Biochemist: A glutamate stands out at this site, a charged residue flanked by leucine and valine on a helix. The target is a sugar phosphate isomerase/epimerase protein from Pseudomonadota: MSPVLVAASAYGADLVRRVGHADLVPMVAAAGAAGLEIRRELFDGPQDLPALRELLAQHKLFSVYSAPFELFGAEGRFDREQIALAMSEAEELGARFLKVSLGHFSAASDLQSLLRFLSHSPIEVLLENDQTPQGGRLEPIVSFLALCTGNGYAFGMTFDMGNWHWQGVDPETAARSLAPHVRYVHCKGVQDHKGKLRAVPLQAQDSHWQEMLAHFPTGILRAIEFPLVGSDLEETTRRHVAMLAAV

The binder is a nanobody, numbered sequentially along its chain, and it starts as: QVQLVESGGGSVQAGGSLRLSCAASGRTSGISIMAWFRQAPGKERENVAVIDTSNGSTYYAESVKGRFTISRDNAKNTVYLQMNSLKPEDTAVYYCAAVVLTRGPGGYLTASLYWGQGTQVTVSS

Here is the predicted structure of the unmutated complex.
């Protein structure tokens, strides 16, 4: 059985902001998830991250910390201050990974400062492909990873199978290209609704997402990142956790 | 396979100019980025200038902005570094580097980083 996380955003931003991540922990654990992805953008007010860490541990859940930050800002500079803040928060939470996006990478970007920062960081940072032109296209990501490897740093990825569609990238091609770097997979379907793309639940009978997971090592960490809807959220969560765990 | 050969290094007095060249040979069609790095004695290798071969956009390290210019001759598969207003702190071995994208069967993409052997630049006061 493969370990499955639930991204907190699966329950909707309004609910999570209102009740907080801590209130989700018992339900997510009872649903058989291995962990919860904590979403920085869904915080409402000050957070007691050490208390959340303790609650997660009591329920045998680990966490991934997702921050809506880019490694490289619009000028191509390493955004050290913002990433250091996220790293400090990830430490307080006891997160297994800190997840961020690439941003406006160029080869003139201060890669050495980034790699020095990462070499002293207690939490592994994963790069996620996002929906933007700067951070969601295959060629810049592959080039960045090659430069890191050439400098002795094996950068890990969060592979989001749905985000590729926003940039017209074939997800199958991306999976084949990036598989050696992938440590964590975000799973969602994507649907064109009135000319706009949106995340939709995966279906058990759809082999496409299952075949995409087959490019990665057996048992790779995976997360539900699609809406979980229904009158019984624990049961809905349990059913989808079981579906993803069986692949 | 890609081979990179630098030339144009040498000694020059402060305030002078040099032009480095890097000739690429082999499977050059996959080159996506070309760059110059330098390494001074006792220091870490640092990126100096970059050119994106697809759109020609360029980037420079802060220490060389306004003084160095990277350019490329696509017909010759050669990248240049024009170094003006040279300072003693520019003394280093300069390396050409290339990121090469290769498409395999089924269209998947890999990237490799290639380095030249380096060329010495010495700026005396």
């Amino acid at each position: 059985m493969s370990p499955v996380l639930v991204a907190a955003s699966a329950y909707g931003a309004d609910l999570v902001r209102r009740v907080g991540h801590a209130d989700l922990v018992p339900m997510v654990a009872a649903a058989g998830a291995a962990g919860l992805e904590i979403r920085r953008e869904l915080f409402d007010g000050p957070q007691d991250l050490p208390a959340l860490r303790e609650l997660l541990a009591q329920h045998k859940l680990f966490s991934v910390y997702s921050a809506p930050f880019e490694l490289f800002g619009a000028e191509g500079r390493f955004d050290r201050e913002q990433i250091a803040l996220a790293m400090s928060e990830a430490e307080e939470l006891g997160a297994r990974f800190l997840k961020v996006s690439l941003g406006h990478f160029s080869a003139a970007s201060d890669l050495q400062s980034l790699l020095r920062f990462l070499s002293h960081s207690p939490i592994e940072v994963l790069l996620e492909n996002d929906q933007t032109p700067q951070g969601g296209r295959l060629e810049p990501i592959v080039s960045f990873l090659a430069l890191c490897t050439g400098n002795g740093y094996a950068f890990g990825m969060t592979f989001d199978m749905g985000n590729w569609h926003w940039q017209g990238v074939d997800p199958e091609t991306a999976a084949r290209s990036l598989a050696p770097h992938v440590r964590y997979v975000h799973c969602k379907g994507v649907q064109d609704h009135k000319g706009k793309l949106r995340a939709v639940p995966l279906q058990a009978q759809d082999s496409h997402w299952q075949e995409m997971l087959a490019h990665f090592p057996t048992g790779i960490l995976r997360a539900i990142e699609f809406p979980l809807v229904g009158s019984d959220l624990e049961e809905t969560t349990r059913r989808h956790v079981a579906m993803l765990a069986a692949v | 396979q890609v081979q990179l050969v630098e030339s144009g290094g040498g000694s020059v007095q402060a305030g002078g100019s040099l032009r480095l060249s890097c000739a690429a040979s082999g499977r050059t069609s996959g080159i996506s980025i070309m760059a110059w790095f330098r390494q001074a004695p006792g220091k870490e290798r640092e990126n100096v200038a970059v050119i994106d071969t697809s759109n020609g956009s360029t980037y420079y390290a802060e220490s060389v902005k306004g003084r160095f210019t990277i350019s490329r001759d696509n017909a010759k598969n050669t990248v240049y570094l024009q170094m003006n207003s040279l300072k003693p702190e520019d003394t280093a071995v300069y390396y050409c580097a290339a990121v090469v994208l290769t498409r395999g069967p089924g269209g998947y993409l890999t990237a490799s980083l290639y380095w030249g052997q380096g060329t010495q630049v010495t700026v005396s006061s």

Structural biologist: That glutamate is the target's E139. The site is mostly helical, with loops alongside. Every structure and outcome here is computed, and none rests on a binding measurement.

Biochemist: What does L113A do in the binder's CDR3?

Structural biologist: It is predicted to impair binding. The leucine rests against the target's L147 and G150, whereas with alanine the complex cannot be modelled reliably. A methyl group is probably too short to cover that nonpolar patch. The starting sequence remains the running best.

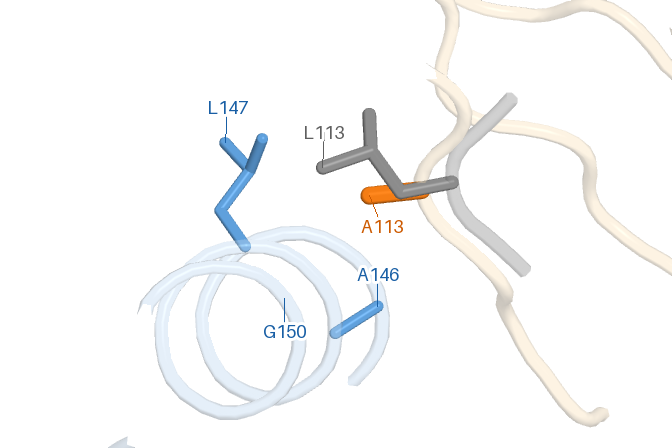
L113A is shown by target A146, L147 and G150, with the old side chain gray, the new one orange and target residues blue. These views use one predicted model apiece and draw its polar contacts as dashes; some don't hold up in repeat predictions, and the text doesn't count them.

Biochemist: And L113F?

Structural biologist: This design is predicted to bind more tightly and becomes the running best. Phenylalanine keeps the contacts with target L147 and G150, while binder V99 shifts from target S143 to A146. Glycine leaves the helix surface open, and a broad hydrophobic side chain plausibly covers it well.

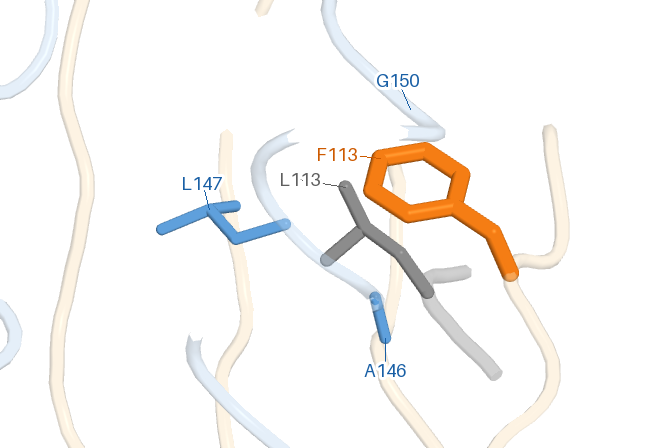
L113F is shown with target A146, L147 and G150.

Biochemist: How about S57Y, in CDR2?

Structural biologist: It is inferior by the score and is dropped. Serine only grazes the target's S106, A107 and A108, and tyrosine merely brushes the first two. Binder V99 also loses target A146. The ring seems to add bulk without finding a surface to lie on.

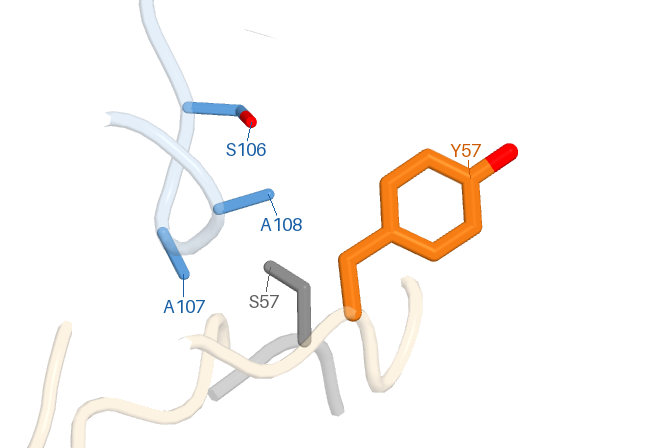
S57Y is shown with target S106, A107 and A108.

Biochemist: What happens with R103Y, in CDR3?

Structural biologist: It is predicted to improve binding greatly, and joins F113 in the running best. Arginine forms a salt bridge with target E139, which tyrosine hardly reaches. Elsewhere, binder V99 moves from target A146 back to S143, binder Y108 and F113 pick up target S177 and A146 respectively, and binder I33 loses target L147. These contacts do not readily explain so large a gain. Exposed salt bridges often contribute little because water competes for both charges, and the loop may settle better without this one.

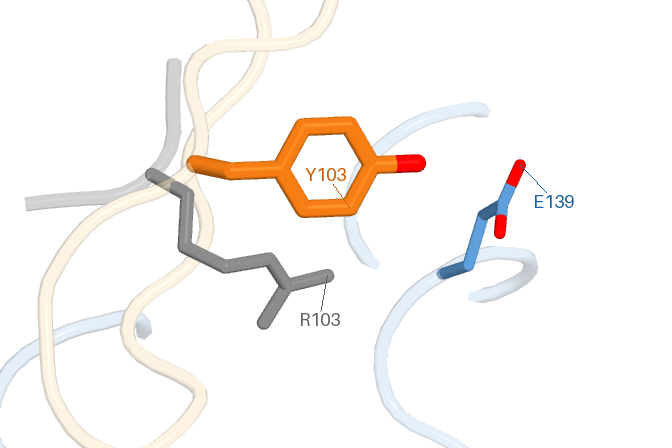
R103Y is shown with target E139.

Biochemist: And A111W, in the same loop?

Structural biologist: That mutation is predicted to be severely damaging, so alanine stays. Alanine sits against target V142. Tryptophan keeps that contact, reaches target A146, T149 and H181, and hydrogen-bonds to the histidine. But binder V99 loses target S143 and L147, and the CDR2 contacts rearrange. I infer that the large ring pushes its neighbours out of place, at a cost its own contacts cannot repay.

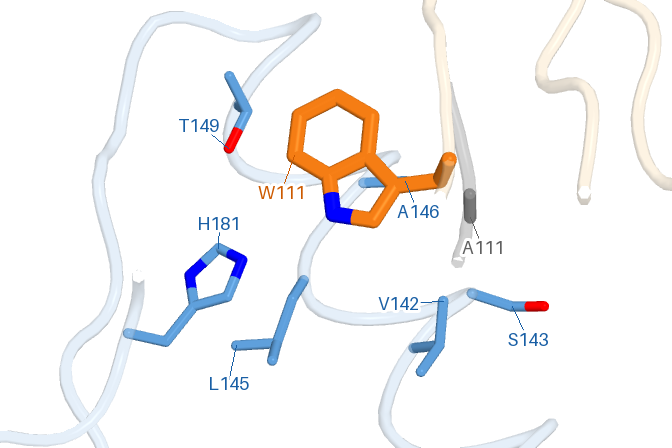
A111W is shown with target V142, S143, L145, A146, T149 and H181.

Biochemist: What about S57T?

Structural biologist: It is predicted to be tolerated, with essentially no change, and the running best keeps serine. Serine now skims only target A107, and threonine skims A107 and A108. The extra methyl group makes no firm contact.

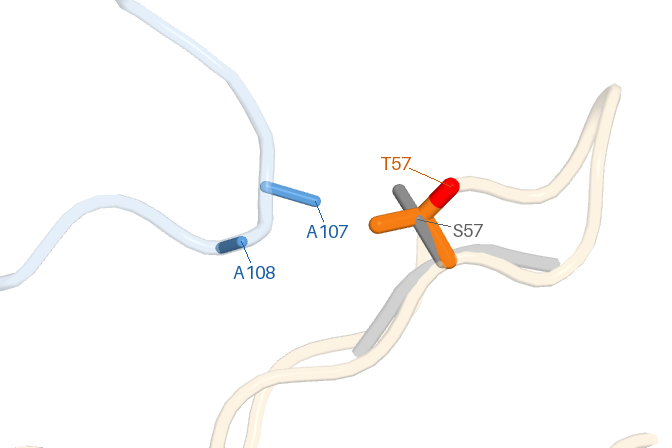
S57T is shown with target A107 and A108.

Biochemist: And S57A?

Structural biologist: The score is about level, so serine again stays. Alanine has the same faint contact with target A107, and binder D52 settles against that residue too. The serine hydroxyl appears dispensable, and small side chains seem interchangeable here.

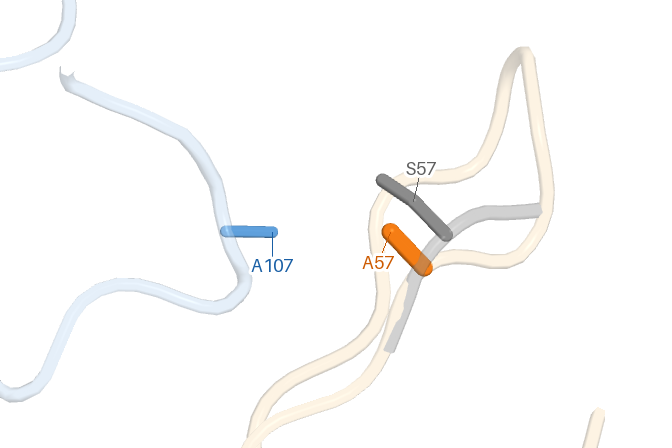
S57A is shown with target A107.

Biochemist: What does V99Q do in CDR3?

Structural biologist: The design is predicted to bind much more weakly and is set aside. Valine lies against target S143 and L147. Glutamine hydrogen-bonds to both the side chain and backbone of S143 but gives up L147. Binder A111 and F113 lose target V142 and A146 respectively, and the backbone hydrogen bond from binder G106 moves from target T173 to R176. The new polar bonds probably cannot replace a compact hydrophobic fit.

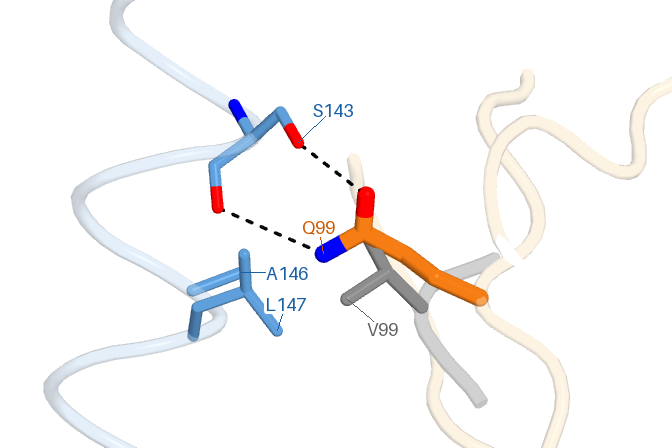
V99Q is shown with target S143, A146 and L147.

Biochemist: And Y108S, further along CDR3?

Structural biologist: It is far inferior by the score, so tyrosine is kept. The ring lies against target R176 and S177, while serine scarcely reaches them or T173. Binder Y103 gains a hydrogen bond to target E139, but binder V99 and F113 each lose a contact, and framework W115 loses its hydrogen bond to the backbone of target G150. Aromatic rings pack well along arginine, and this one may steady the whole loop.

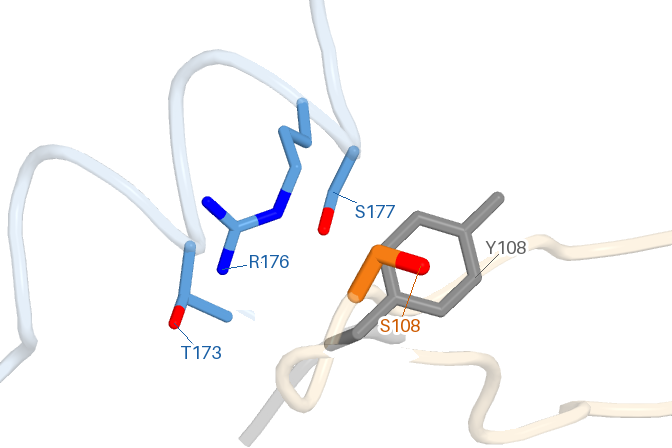
Y108S is shown with target T173, R176 and S177.

Biochemist: What comes of S57L/V99N/G106R, spanning CDR2 and CDR3?

Structural biologist: Together they are predicted to impair binding severely, and none is kept. No dependable bound arrangement emerges. In the running best, S57 grazes target A107, V99 meets target S143 and L147, and the G106 backbone bonds to target T173. A polar residue at 99 echoes the glutamine result, but the three effects cannot be separated.

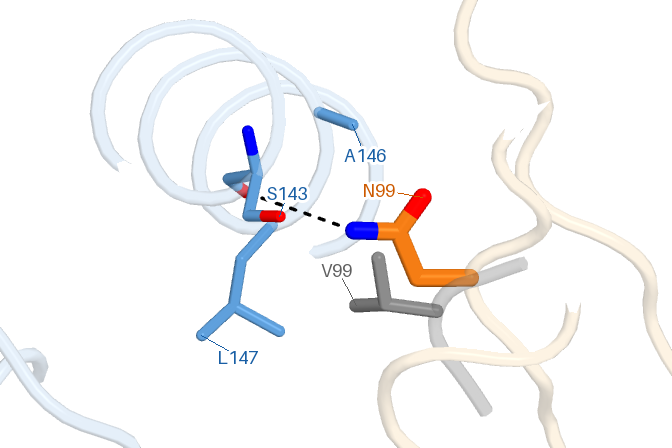
V99N is shown with target S143, A146 and L147.

Biochemist: How does L109W fare in CDR3?

Structural biologist: Much weaker binding is predicted, and leucine stays. Leucine nestles among target L138, E139 and V142, with a backbone hydrogen bond to target S177. Tryptophan retains only L138 and that bond. Binder L101 picks up V142, but binder G106 and W115 lose their hydrogen bonds and F113 loses target A146. The ring looks too large for this spot.

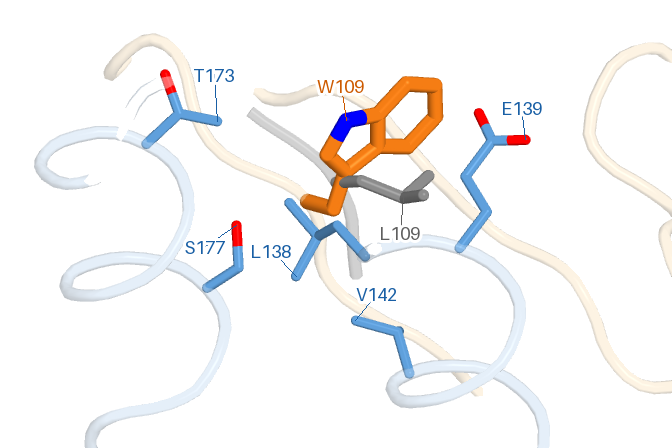
L109W is shown with target L138, E139, V142, T173 and S177.

Biochemist: And Y108Q?

Structural biologist: It is predicted to be damaging, though less so than serine, and is not carried forward. Glutamine still lies against target R176 and hydrogen-bonds to its backbone, but loses tyrosine's contact with S177. Binder Y103 and G106 gain hydrogen bonds, while V99 loses target S143. A longer side chain seems to recover part of the ring's packing.

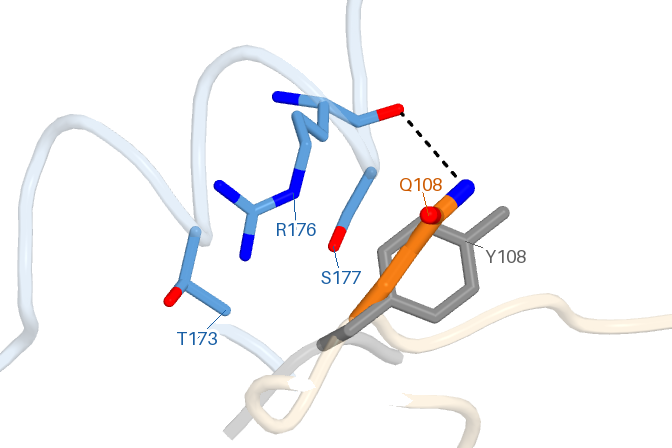
Y108Q is shown with target T173, R176 and S177.

Biochemist: What about D52L/V99W/F113H, in CDR2 and CDR3?

Structural biologist: This design is far inferior by the score, and the running best stands. Beforehand, D52 brushes target A107, while V99 and F113 between them cover target S143, A146, L147 and G150. Afterwards, the binder has no reliable placement. Crowding at 99 or added polarity at 113 could contribute, but no single mutation can be blamed.

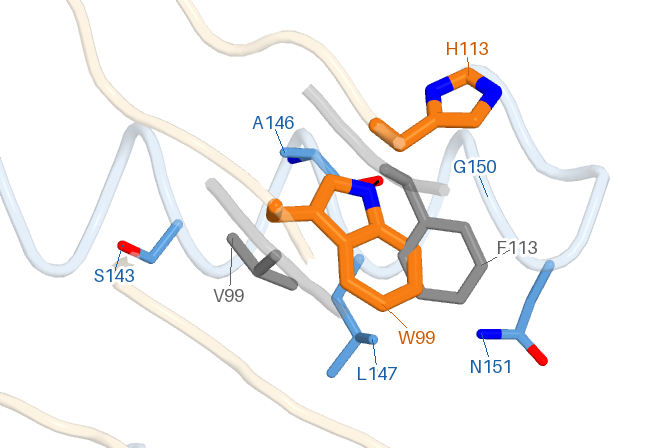
V99W and F113H are shown with target S143, A146, L147, G150 and N151.

Biochemist: And S54G/S112D/F113I, in those same loops?

Structural biologist: The combination is predicted to be advantageous, and all three enter the running best. Position 54 makes no lasting target contact either way, and 112 only grazes target A146 as serine or aspartate. Isoleucine keeps target G150 but releases A146 and L147, which binder V99 and I33 respectively pick up. Binder T110 gains target S177, while V99 loses S143 and W115 loses its hydrogen bond. The helix may be covered more comfortably this way, though no one mutation can take the credit.

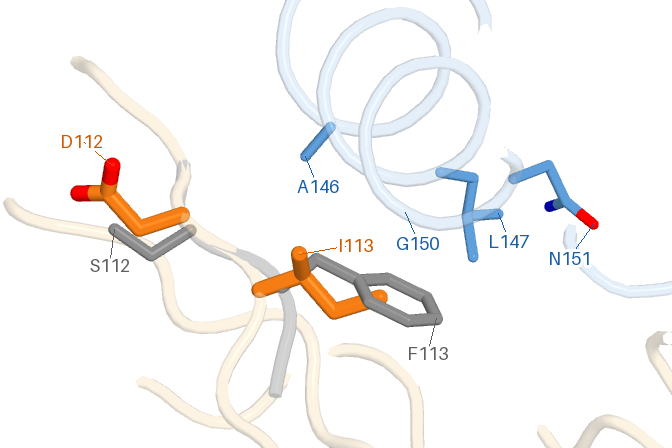
F113I and S112D are shown with target A146, L147, G150 and N151.

Biochemist: What does L109E do?

Structural biologist: It is predicted to impair binding greatly, so leucine is retained. Glutamate keeps target L138, E139 and the backbone bond to S177, and adds a hydrogen bond to the E139 backbone. However, it loses V142 and brings a negative charge close to E139. Binder Y59 gains a hydrogen bond to target Q112, while T110 loses S177. Charge repulsion and poorer hydrophobic packing are the likely costs.

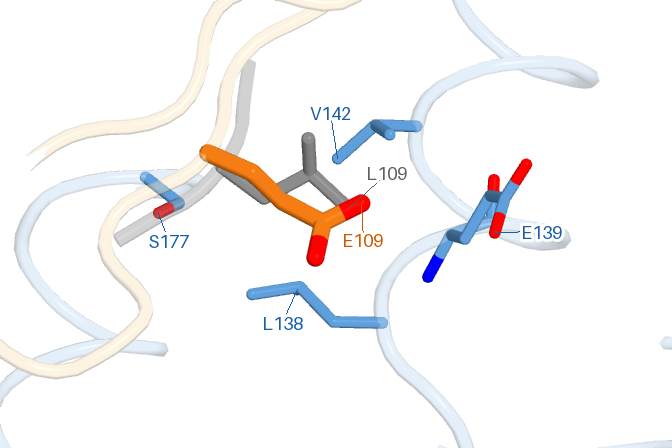
L109E is shown with target L138, E139, V142 and S177.

Biochemist: Which design is best overall?

Structural biologist: The one carrying S54G/R103Y/S112D/L113I relative to the start. It is predicted to bind far more tightly, with a confidently modelled interface: QVQLVESGGGSVQAGGSLRLSCAASGRTSGISIMAWFRQAPGKERENVAVIDTGNGSTYYAESVKGRFTISRDNAKNTVYLQMNSLKPEDTAVYYCAAVVLTYGPGGYLTADIYWGQGTQVTVSS

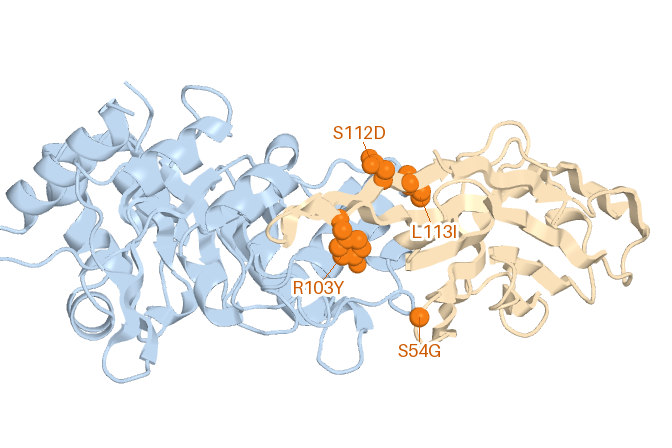
The final complex has the target in pale blue, the binder in pale orange and the side chains that differ from the start as orange spheres.

Biochemist: So what does this target want from a binder?

Structural biologist: The predictions favor a closely fitted, largely hydrophobic CDR3 against the helices. That means compact valine at 99 on target A146 and L147, an aromatic ring at 108 on R176 and S177, leucine at 109 among L138, E139 and V142, and small alanine at 111 on V142. Position 113 needs a substantial nonpolar side chain over target G150. At 103, tyrosine is preferred to arginine despite the lost salt bridge, and peripheral 57 accepts small residues.

They disfavor tryptophan at 109 or 111, tyrosine at 57, trimming 108 or 113 to a small residue, polar replacements at 99, and a negative charge at 109 beside target E139. In these models, extra hydrogen bonds do not make up for lost packing.